# Mutating a minibinder against a HAD-IA family hydrolase

Target, a HAD-IA family hydrolase from Bacillota: MKKQFFLFDLDGTIIDSGEGIKNAIRYSLNKEGIEENREEVLNSFIGPPLVDSYMENYNFTREKAIEVVNVYREYYGRYGVYENRLYDGIVDVIKKLKEQDNKIILATSKPEIFAREVMKQHKLTDYFDFIGGASLDHKIAHKNEVLQYIMDNIKIEKEKSFMIGDTKFDILGGRKFNLKTVGVTYGYGSLEELKESKADYIVNKPLELLTLFKGD

Starting binder, 63 residues: SIKEAFDEALREFQKEINAFVASLNGRNYDDEPFDDSSGLTGAAVLDVYIDMLETQRYLRSLE

Predicted starting complex, target first:
């Protein structure tokens, strides 16, 4: 079986970006006079659109949440975007899949300009056939909107495609587009949420992806 | 006002960035010209955007 399509989430799947994201959240909230010390709340920001998380956790209006995201972006764009680490084995997976003449696509709710900086930092850009991220104006933010943007710009065969991510947002988004879904447990989502969102496959570490895809 | 004019300029720059990154189709952006007139390349675009965000917050603080 040749020429498959692998759509990867970034945060919690390729990189552990928790420190950079959480530092930027703290920076923005401190400007609002809010000191957020609950780690589970900070972790809940990783996956969904930031505007939604600010609104849900602090009852901001959408307009206010957008202003707070702009402050978040001051720190994130300067510092937070570089405050991350690759998960062990993920680069080997990406390289092997590319060697097998597959298409590799980034599908992230992170704004695309920031995602490209992360990809540059780790020298991953050239392995990816398309980098699909969110827009700075929040018009493309949810995973399904990112996936639609990707479908509008690169031809994929959905029945030969996998959406790989760590949260329910990745699984639900992939399922909406009739992609096979792979939940990874090493990121920010729980095993329970991956099961509840009905991931087709669940793996516990990056190298298990190669075992999974070898049978295809 | 200066604040309102700056807010509009920032919104327009965001649209330009979105269009620029969408046009890259997986290519690196550092050396790609951002537009025909500014002399900016992709390498400089993020720094300019962040400077504009900081400026916007400064202007709002003058109220």
């Amino acid at each position: 079986m040749k020429k498959q399509f692998f759509l990867f989430d970034l945060d919690g799947t390729i990189i552990d970006s928790g420190e950079g994201i959480k530092n930027a959240i703290r920076y923005s909230l401190n400007k609002e006079g809010i000191e957020e010390n609950r780690e589970e709340v900070l972790n809940s920001f990783i996956g969904p659109p930031l505007v939604d998380s600010y609104m849900e956790n602090y009852n901001f209006t959408r307009e206010k949440a957008i202003e707070v995201v702009n402050v978040y972006r001051e720190y994130y764009g300067r510092y937070g975007v570089y405050e991350n680490r690759l998960y062990d084995g993920i680069v080997d997976v990406i390289k092997k899949l590319k060697e097998q003449d597959n298409k590799i696509i980034l599908a992230t709710s992170k704004p695309e300009i920031f995602a490209r900086e992360v990809m540059k930092q780790h020298k991953l850009t050239d392995y990816f056939d398309f980098i699909g991220g969110a827009s700075l104006d929040h018009k493309i933010a949810h995973k399904n909107e990112v996936l639609q943007y990707i479908m509008d710009n690169i031809k994929i065969e959905k029945e030969k495609s996998f959406m790989i991510g760590d949260t329910k947002f990745d699984i639900l988004g992939g399922r909406k587009f009739n992609l096979k879904t792979v939940g990874v447990t090493y990121g920010y989502g729980s095993l329970e949420e991956l099961k509840e969102s009905k991931a087709d496959y669940i793996v516990n570490k990056p190298l298990e992806l190669l075992t999974l895809f070898k049978g295809d | 006002s200066i604040k309102e004019a700056f807010d509009e300029a920032l919104r327009e720059f965001q649209k330009e960035i979105n269009a620029f990154v969408a046009s890259l189709n997986g290519r690196n952006y550092d050396d790609e010209p951002f537009d025909d007139s500014s002399g900016l390349t992709g390498a400089a675009v993020l720094d300019v955007y962040i400077d504009m965000l900081e400026t916007q917050r400064y202007l709002r603080s003058l109220e």

The binder's first helix lies against target E112, I113, R116 and the loop bearing S135 and L136. Its connecting loop reaches target R116, E117 and K120, and its second helix follows the target helix spanning E67 to R78. All structures and outcomes here are computed, and none is measured by experiment.

## L24D + L46Y

Q: Is L24D + L46Y worth making in the binder?

A: Not for binding; little change is predicted, and the starting design stays. D24 loses leucine's contact with target R116. Y46 keeps target F114 and E117, reaches I113 and hydrogen-bonds to the G77 backbone, so a loss and a gain may cancel.

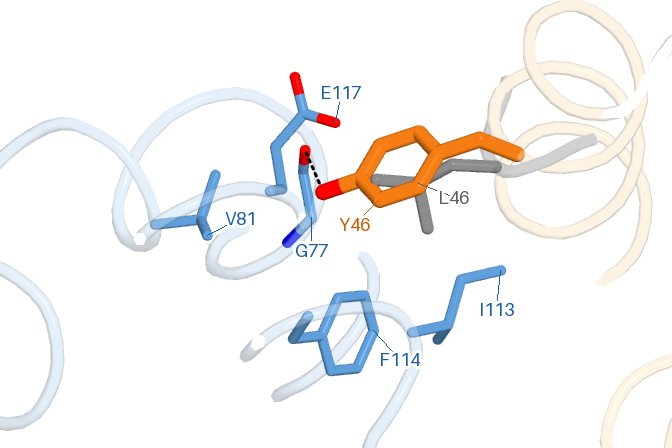
L46Y beside target G77, I113, F114 and E117, with the old side chain gray, the new one orange and target residues blue. Dashes in these pictures mark polar contacts in a single prediction; the text counts only contacts that most of the models share.

## N25S + R27L

Q: How does N25S + R27L compare with the best design so far in predicted affinity?

A: It falls short. Neither new residue holds onto the target, and the backbone hydrogen bond from binder position 27 to target R116 disappears. The binder repositions, pulling its Q14 and I17 off target L136.

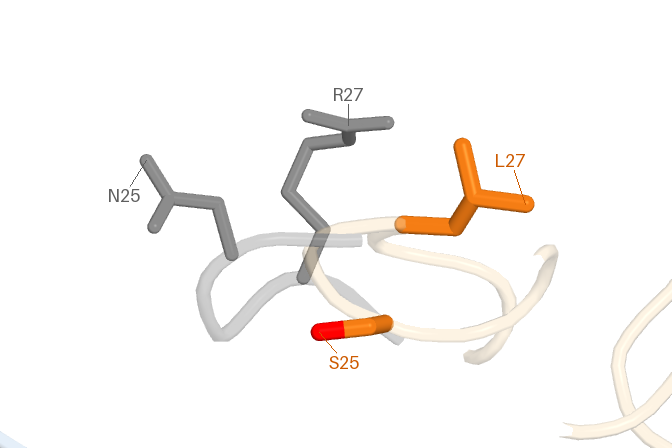
N25S + R27L, with the old binder overlaid on the new pose and no target residue near enough to draw.

## V21L + L53T

Q: Does V21L + L53T weaken or strengthen predicted binding?

A: It weakens it. L21 keeps target E112 and I113 but loses R116. The smaller, polar T53 leaves target N70 and R73 and only grazes E74, perhaps too short to fill leucine's place.

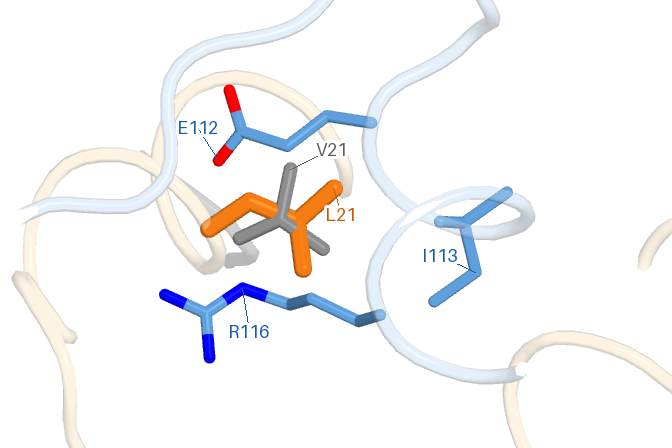
V21L beside target E112, I113 and R116.

## N25Q + R57V

Q: Would N25Q + R57V be worthwhile?

A: Probably not; binding is predicted to fall sharply. Where asparagine made only glancing contact, Q25 hydrogen-bonds to target E112, Y149 and the G133 backbone. But V57 trades the salt bridge to target E74 for contact with V71, and the binder moves, losing I17's hold on target I113 and L136.

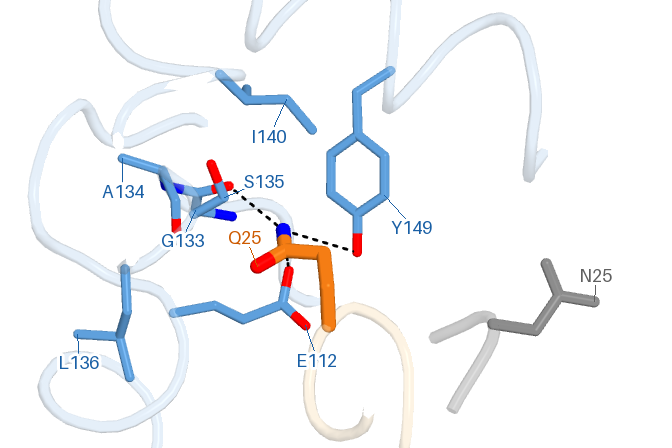
N25Q among target E112, G133, S135 and Y149, with the old binder overlaid on the new pose.

## L46A + D51L

Q: How does L46A + D51L measure up to the best design so far?

A: Its predicted affinity is far lower. A46 touches target I113 but loses F114 and E117, while L51 cannot form aspartate's salt bridge with target R78. Lost bulk, lost charge or both could be responsible.

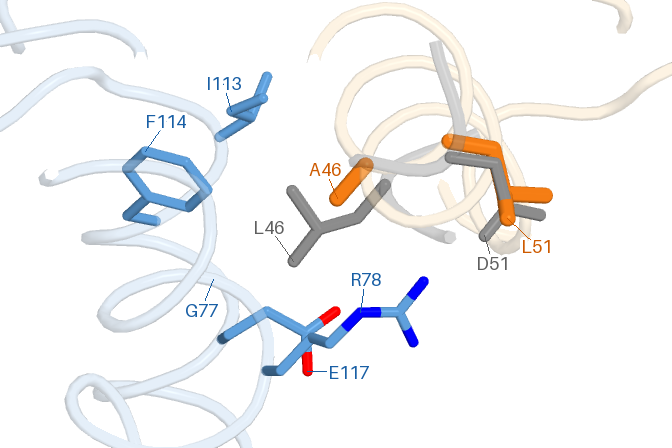
L46A + D51L near target R78, I113, F114 and E117.

## G26Y + R57Y

Q: Is G26Y + R57Y expected to weaken or strengthen binding?

A: To weaken it greatly. Y26 reaches target E112, S135 and L136, which glycine did not. Y57 rests against target K31 and V71 but gives up the E74 salt bridge. The binder again settles differently, with its Q14 and I17 off target L136.

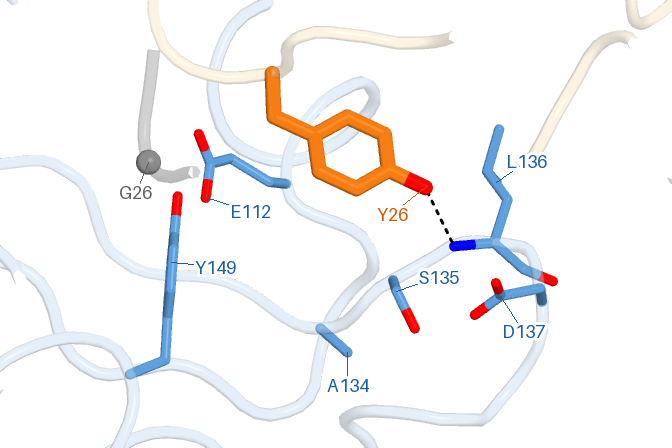
G26Y near target E112, S135 and L136, with the old binder overlaid on the new pose.

## A22H + G26W

Q: Is A22H + G26W worth adopting?

A: Not for binding; essentially no change is expected. H22 adds a hydrogen bond to alanine's existing contact with target Y149. W26 merely brushes target R116, suggesting that its bulk stays outside the interface.

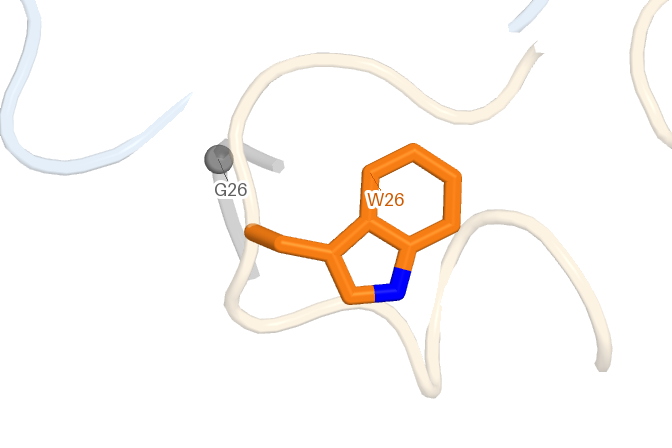
G26W, with the old binder overlaid on the new pose and no target residue near enough to draw.

## Y29V + L53F

Q: Where does Y29V + L53F stand against the best design so far?

A: Far below it in predicted affinity. V29 loses tyrosine's contact with target R116 and its hydrogen bond to E117. F53 keeps target N70 and R73 and adds E74, while binder E54 loses touch with E74, so the ring may crowd this spot.

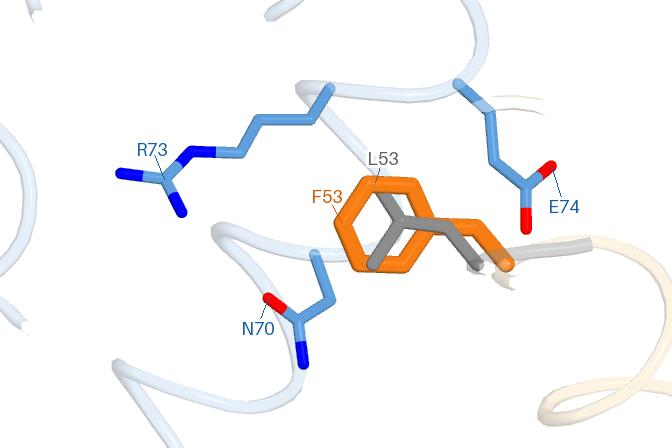
L53F beside target N70, R73 and E74.

## N18Q + G26H

Q: Does N18Q + G26H weaken or strengthen binding?

A: Neither; predicted binding is steady. Q18 stays against target S135 but loses the hydrogen bond to the L136 backbone. H26 bonds to the backbone of target F128 and D129, which glycine only skimmed, and this may compensate.

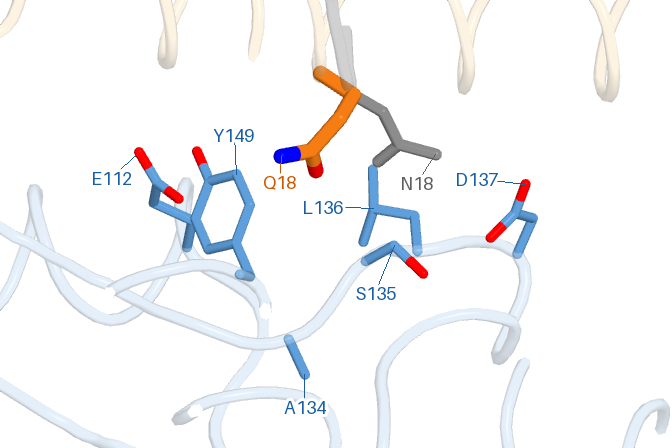
N18Q near target S135, L136 and D137.

## Y49Q + E54N

Q: Would Y49Q + E54N pay off?

A: Probably not; a large drop in binding is predicted, and the binder cannot be placed reliably. Y49 had hydrogen-bonded to target R73 and leaned on L136, and E54 had formed a salt bridge with target R78. The replacements remove both a ring and a charge, though their own contacts are unknown.

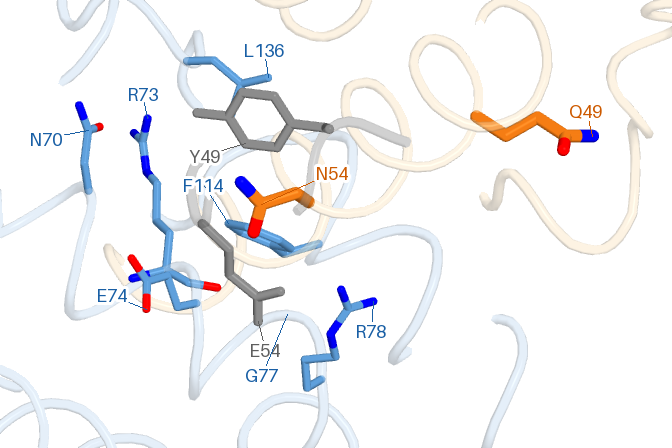
Y49Q + E54N overlaid on the earlier pose, near target R73, E74, R78 and L136.

## N18D + Y29K

Q: How does N18D + Y29K compare with the best design so far?

A: It outperforms it in predicted affinity, and both mutations carry forward. D18 keeps target S135 and the hydrogen bond to the L136 backbone, and nestles against L136 despite the nearby negative D137. K29 leaves target R116 and E117 for D126. Binder N25 gains hydrogen bonds to target R116 and the I131 backbone, while binder D30 loses its salt bridge to target K120. Neither mutation can be credited alone.

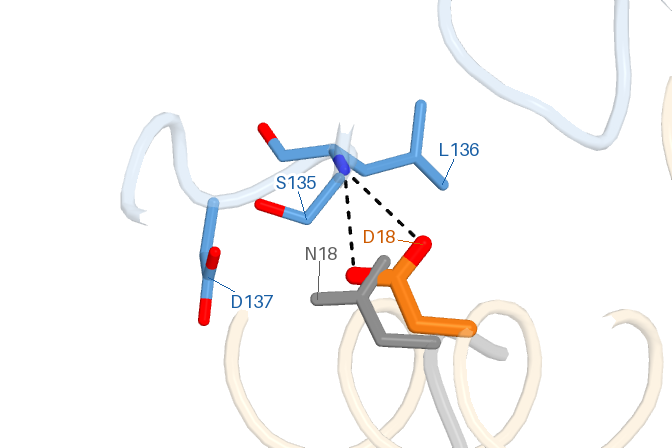
N18D beside target S135, L136 and D137.

## L24R + K29Y

Q: Does L24R + K29Y weaken or strengthen predicted binding?

A: It strengthens it, and this variant becomes the best design so far, retaining D18. R24 replaces leucine's contact with target R116 with a hydrogen bond from its own backbone. The restored Y29 returns from target D126 to R116. Binder R27 regains its backbone bond to R116, and binder D30 its salt bridge to target K120, so a better-seated loop may explain the gain.

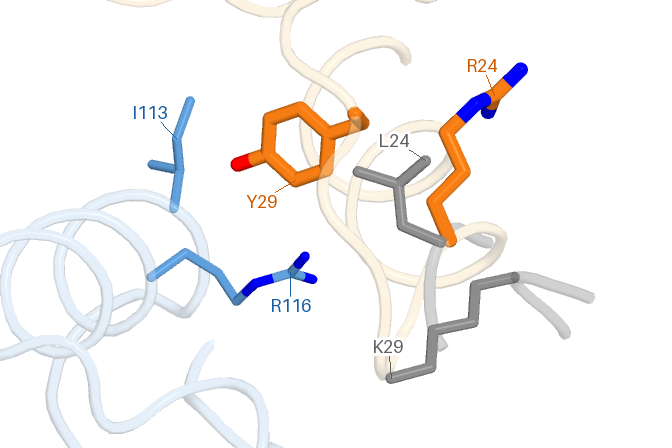
L24R + K29Y near target I113 and R116, with the old binder overlaid on the new pose.

## L10P + L53F

Q: Is L10P + L53F worth a try?

A: Probably not; predicted binding falls steeply, with no dependable placement. Binder L10 had no stable target contact, but proline could disrupt the first helix. F53 again replaces the leucine that fits against target N70 and R73.

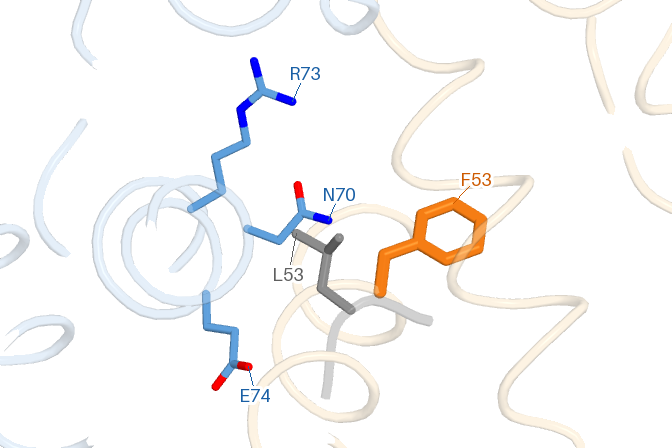
L53F overlaid on the earlier pose, near target N70, R73 and E74.

## V21A + Q56R

Q: How does V21A + Q56R fare against the best design so far?

A: It falls short in predicted affinity. A21 keeps target E112 and makes a backbone hydrogen bond to R116, but loses the hydrophobic I113. R56 exchanges a hydrogen bond to target N70 for a salt bridge to E67, possibly competing with binder R60 for that partner.

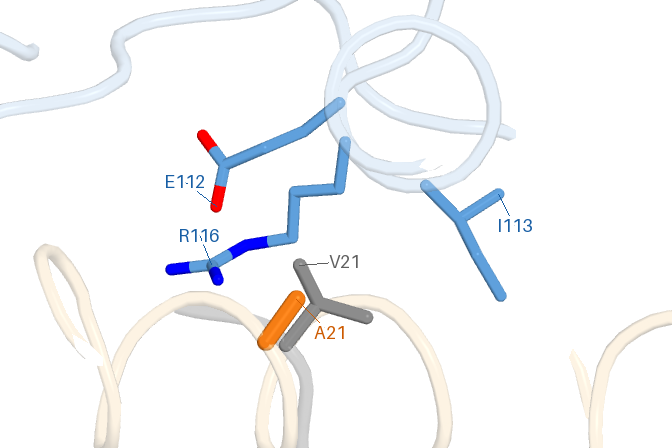
V21A beside target E112, I113 and R116.

## I17A + L46I

Q: Does I17A + L46I weaken or strengthen binding?

A: Neither; the prediction holds about level, and the best design so far stands. A17 loses target I113 and hardly reaches L136. I46 keeps target I113, F114 and E117 and adds G77, while binder V45 picks up I113, perhaps making up the difference.

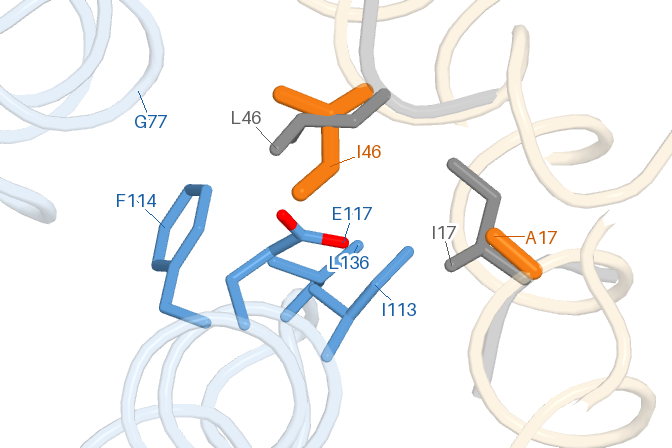
I17A + L46I near target G77, I113, F114, E117 and L136.

## L53D + R57K

Q: Would L53D + R57K be worth making?

A: Probably not; much weaker binding is predicted, and the binding position is uncertain. D53 puts a negative charge where leucine met target N70 and R73, close to the acidic E74. K57 stays positive but may not reproduce arginine's contacts with target V71 and E74.

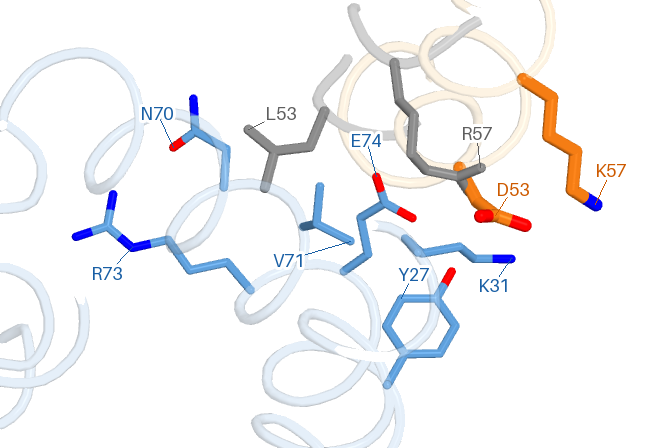
L53D + R57K overlaid on the earlier pose, near target N70, V71, R73 and E74.

## D30N + I50F

Q: How does D30N + I50F compare with the best design so far?

A: Its predicted affinity is much lower. Neutral N30 loses the salt bridge to target K120. F50 keeps target G77 and R78 but swaps E74 for F114, and the first helix loses contacts too, suggesting that the larger ring may unsettle the fit.

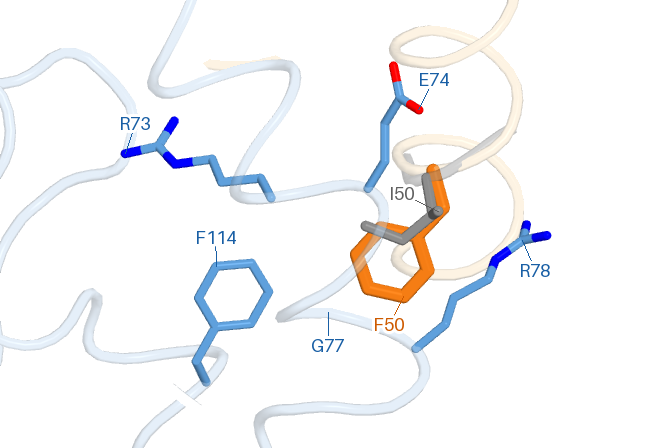
I50F among target E74, G77, R78 and F114.

## Y49L + Q56W

Q: Does Y49L + Q56W weaken or strengthen predicted binding?

A: It weakens it severely, leaving no trustworthy model of the complex. Leucine lacks the ring and hydroxyl with which Y49 engaged target R73 and L136. Tryptophan adds bulk where Q56 hydrogen-bonded to target N70. Either could matter.

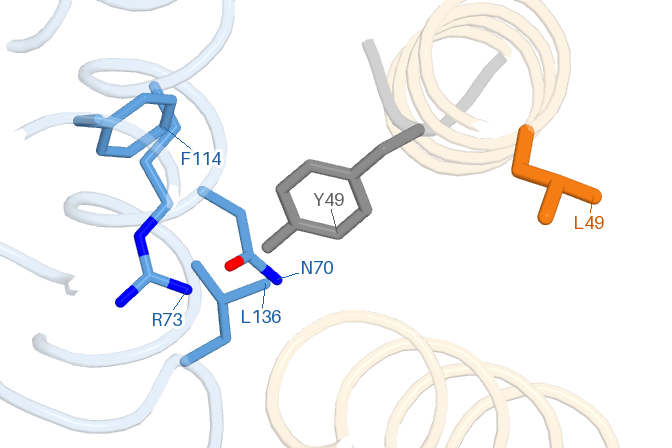
Y49L overlaid on the earlier pose, near target N70, R73, F114 and L136.

## The overall best design

The best design comes from the L24R + K29Y variant and differs from the start by N18D + L24R. It is predicted to bind more strongly than the start, with a confidently modelled interface.

Final binder: SIKEAFDEALREFQKEIDAFVASRNGRNYDDEPFDDSSGLTGAAVLDVYIDMLETQRYLRSLE

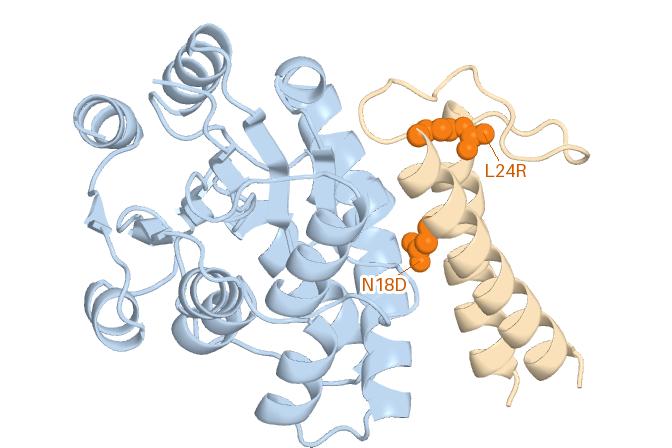
The final complex, with the target pale blue, the binder pale orange and the side chains changed by N18D + L24R as orange spheres.

## What this target wants from a binder

Because mutations come in pairs, preferences at single positions are inferences. On the binder's second helix, the predictions favor Y49 against target R73 and L136, and medium aliphatic side chains at I50 and L53 along target N70 to R78. Binder position 46 appears to accept leucine, isoleucine or tyrosine beside target F114. Around this core, they favor keeping binder D51 and E54 paired with target R78, binder R57 with target E74, and binder Q56 with target N70. Binder R60 pairs with target E67 but is untested.

On the first helix and loop, the predictions favor binder V21 against target I113, D18 by target L136, R24 and Y29 at target R116, and an acidic D30 facing target K120. Binder positions 17, 22 and 26 seem more forgiving.

The predictions argue against replacing binder Y49, L53 or R57, enlarging I50, shrinking L46 to alanine, removing salt bridges or putting proline in the first helix. They also give little reason to chase new loop contacts that come with a displaced binder.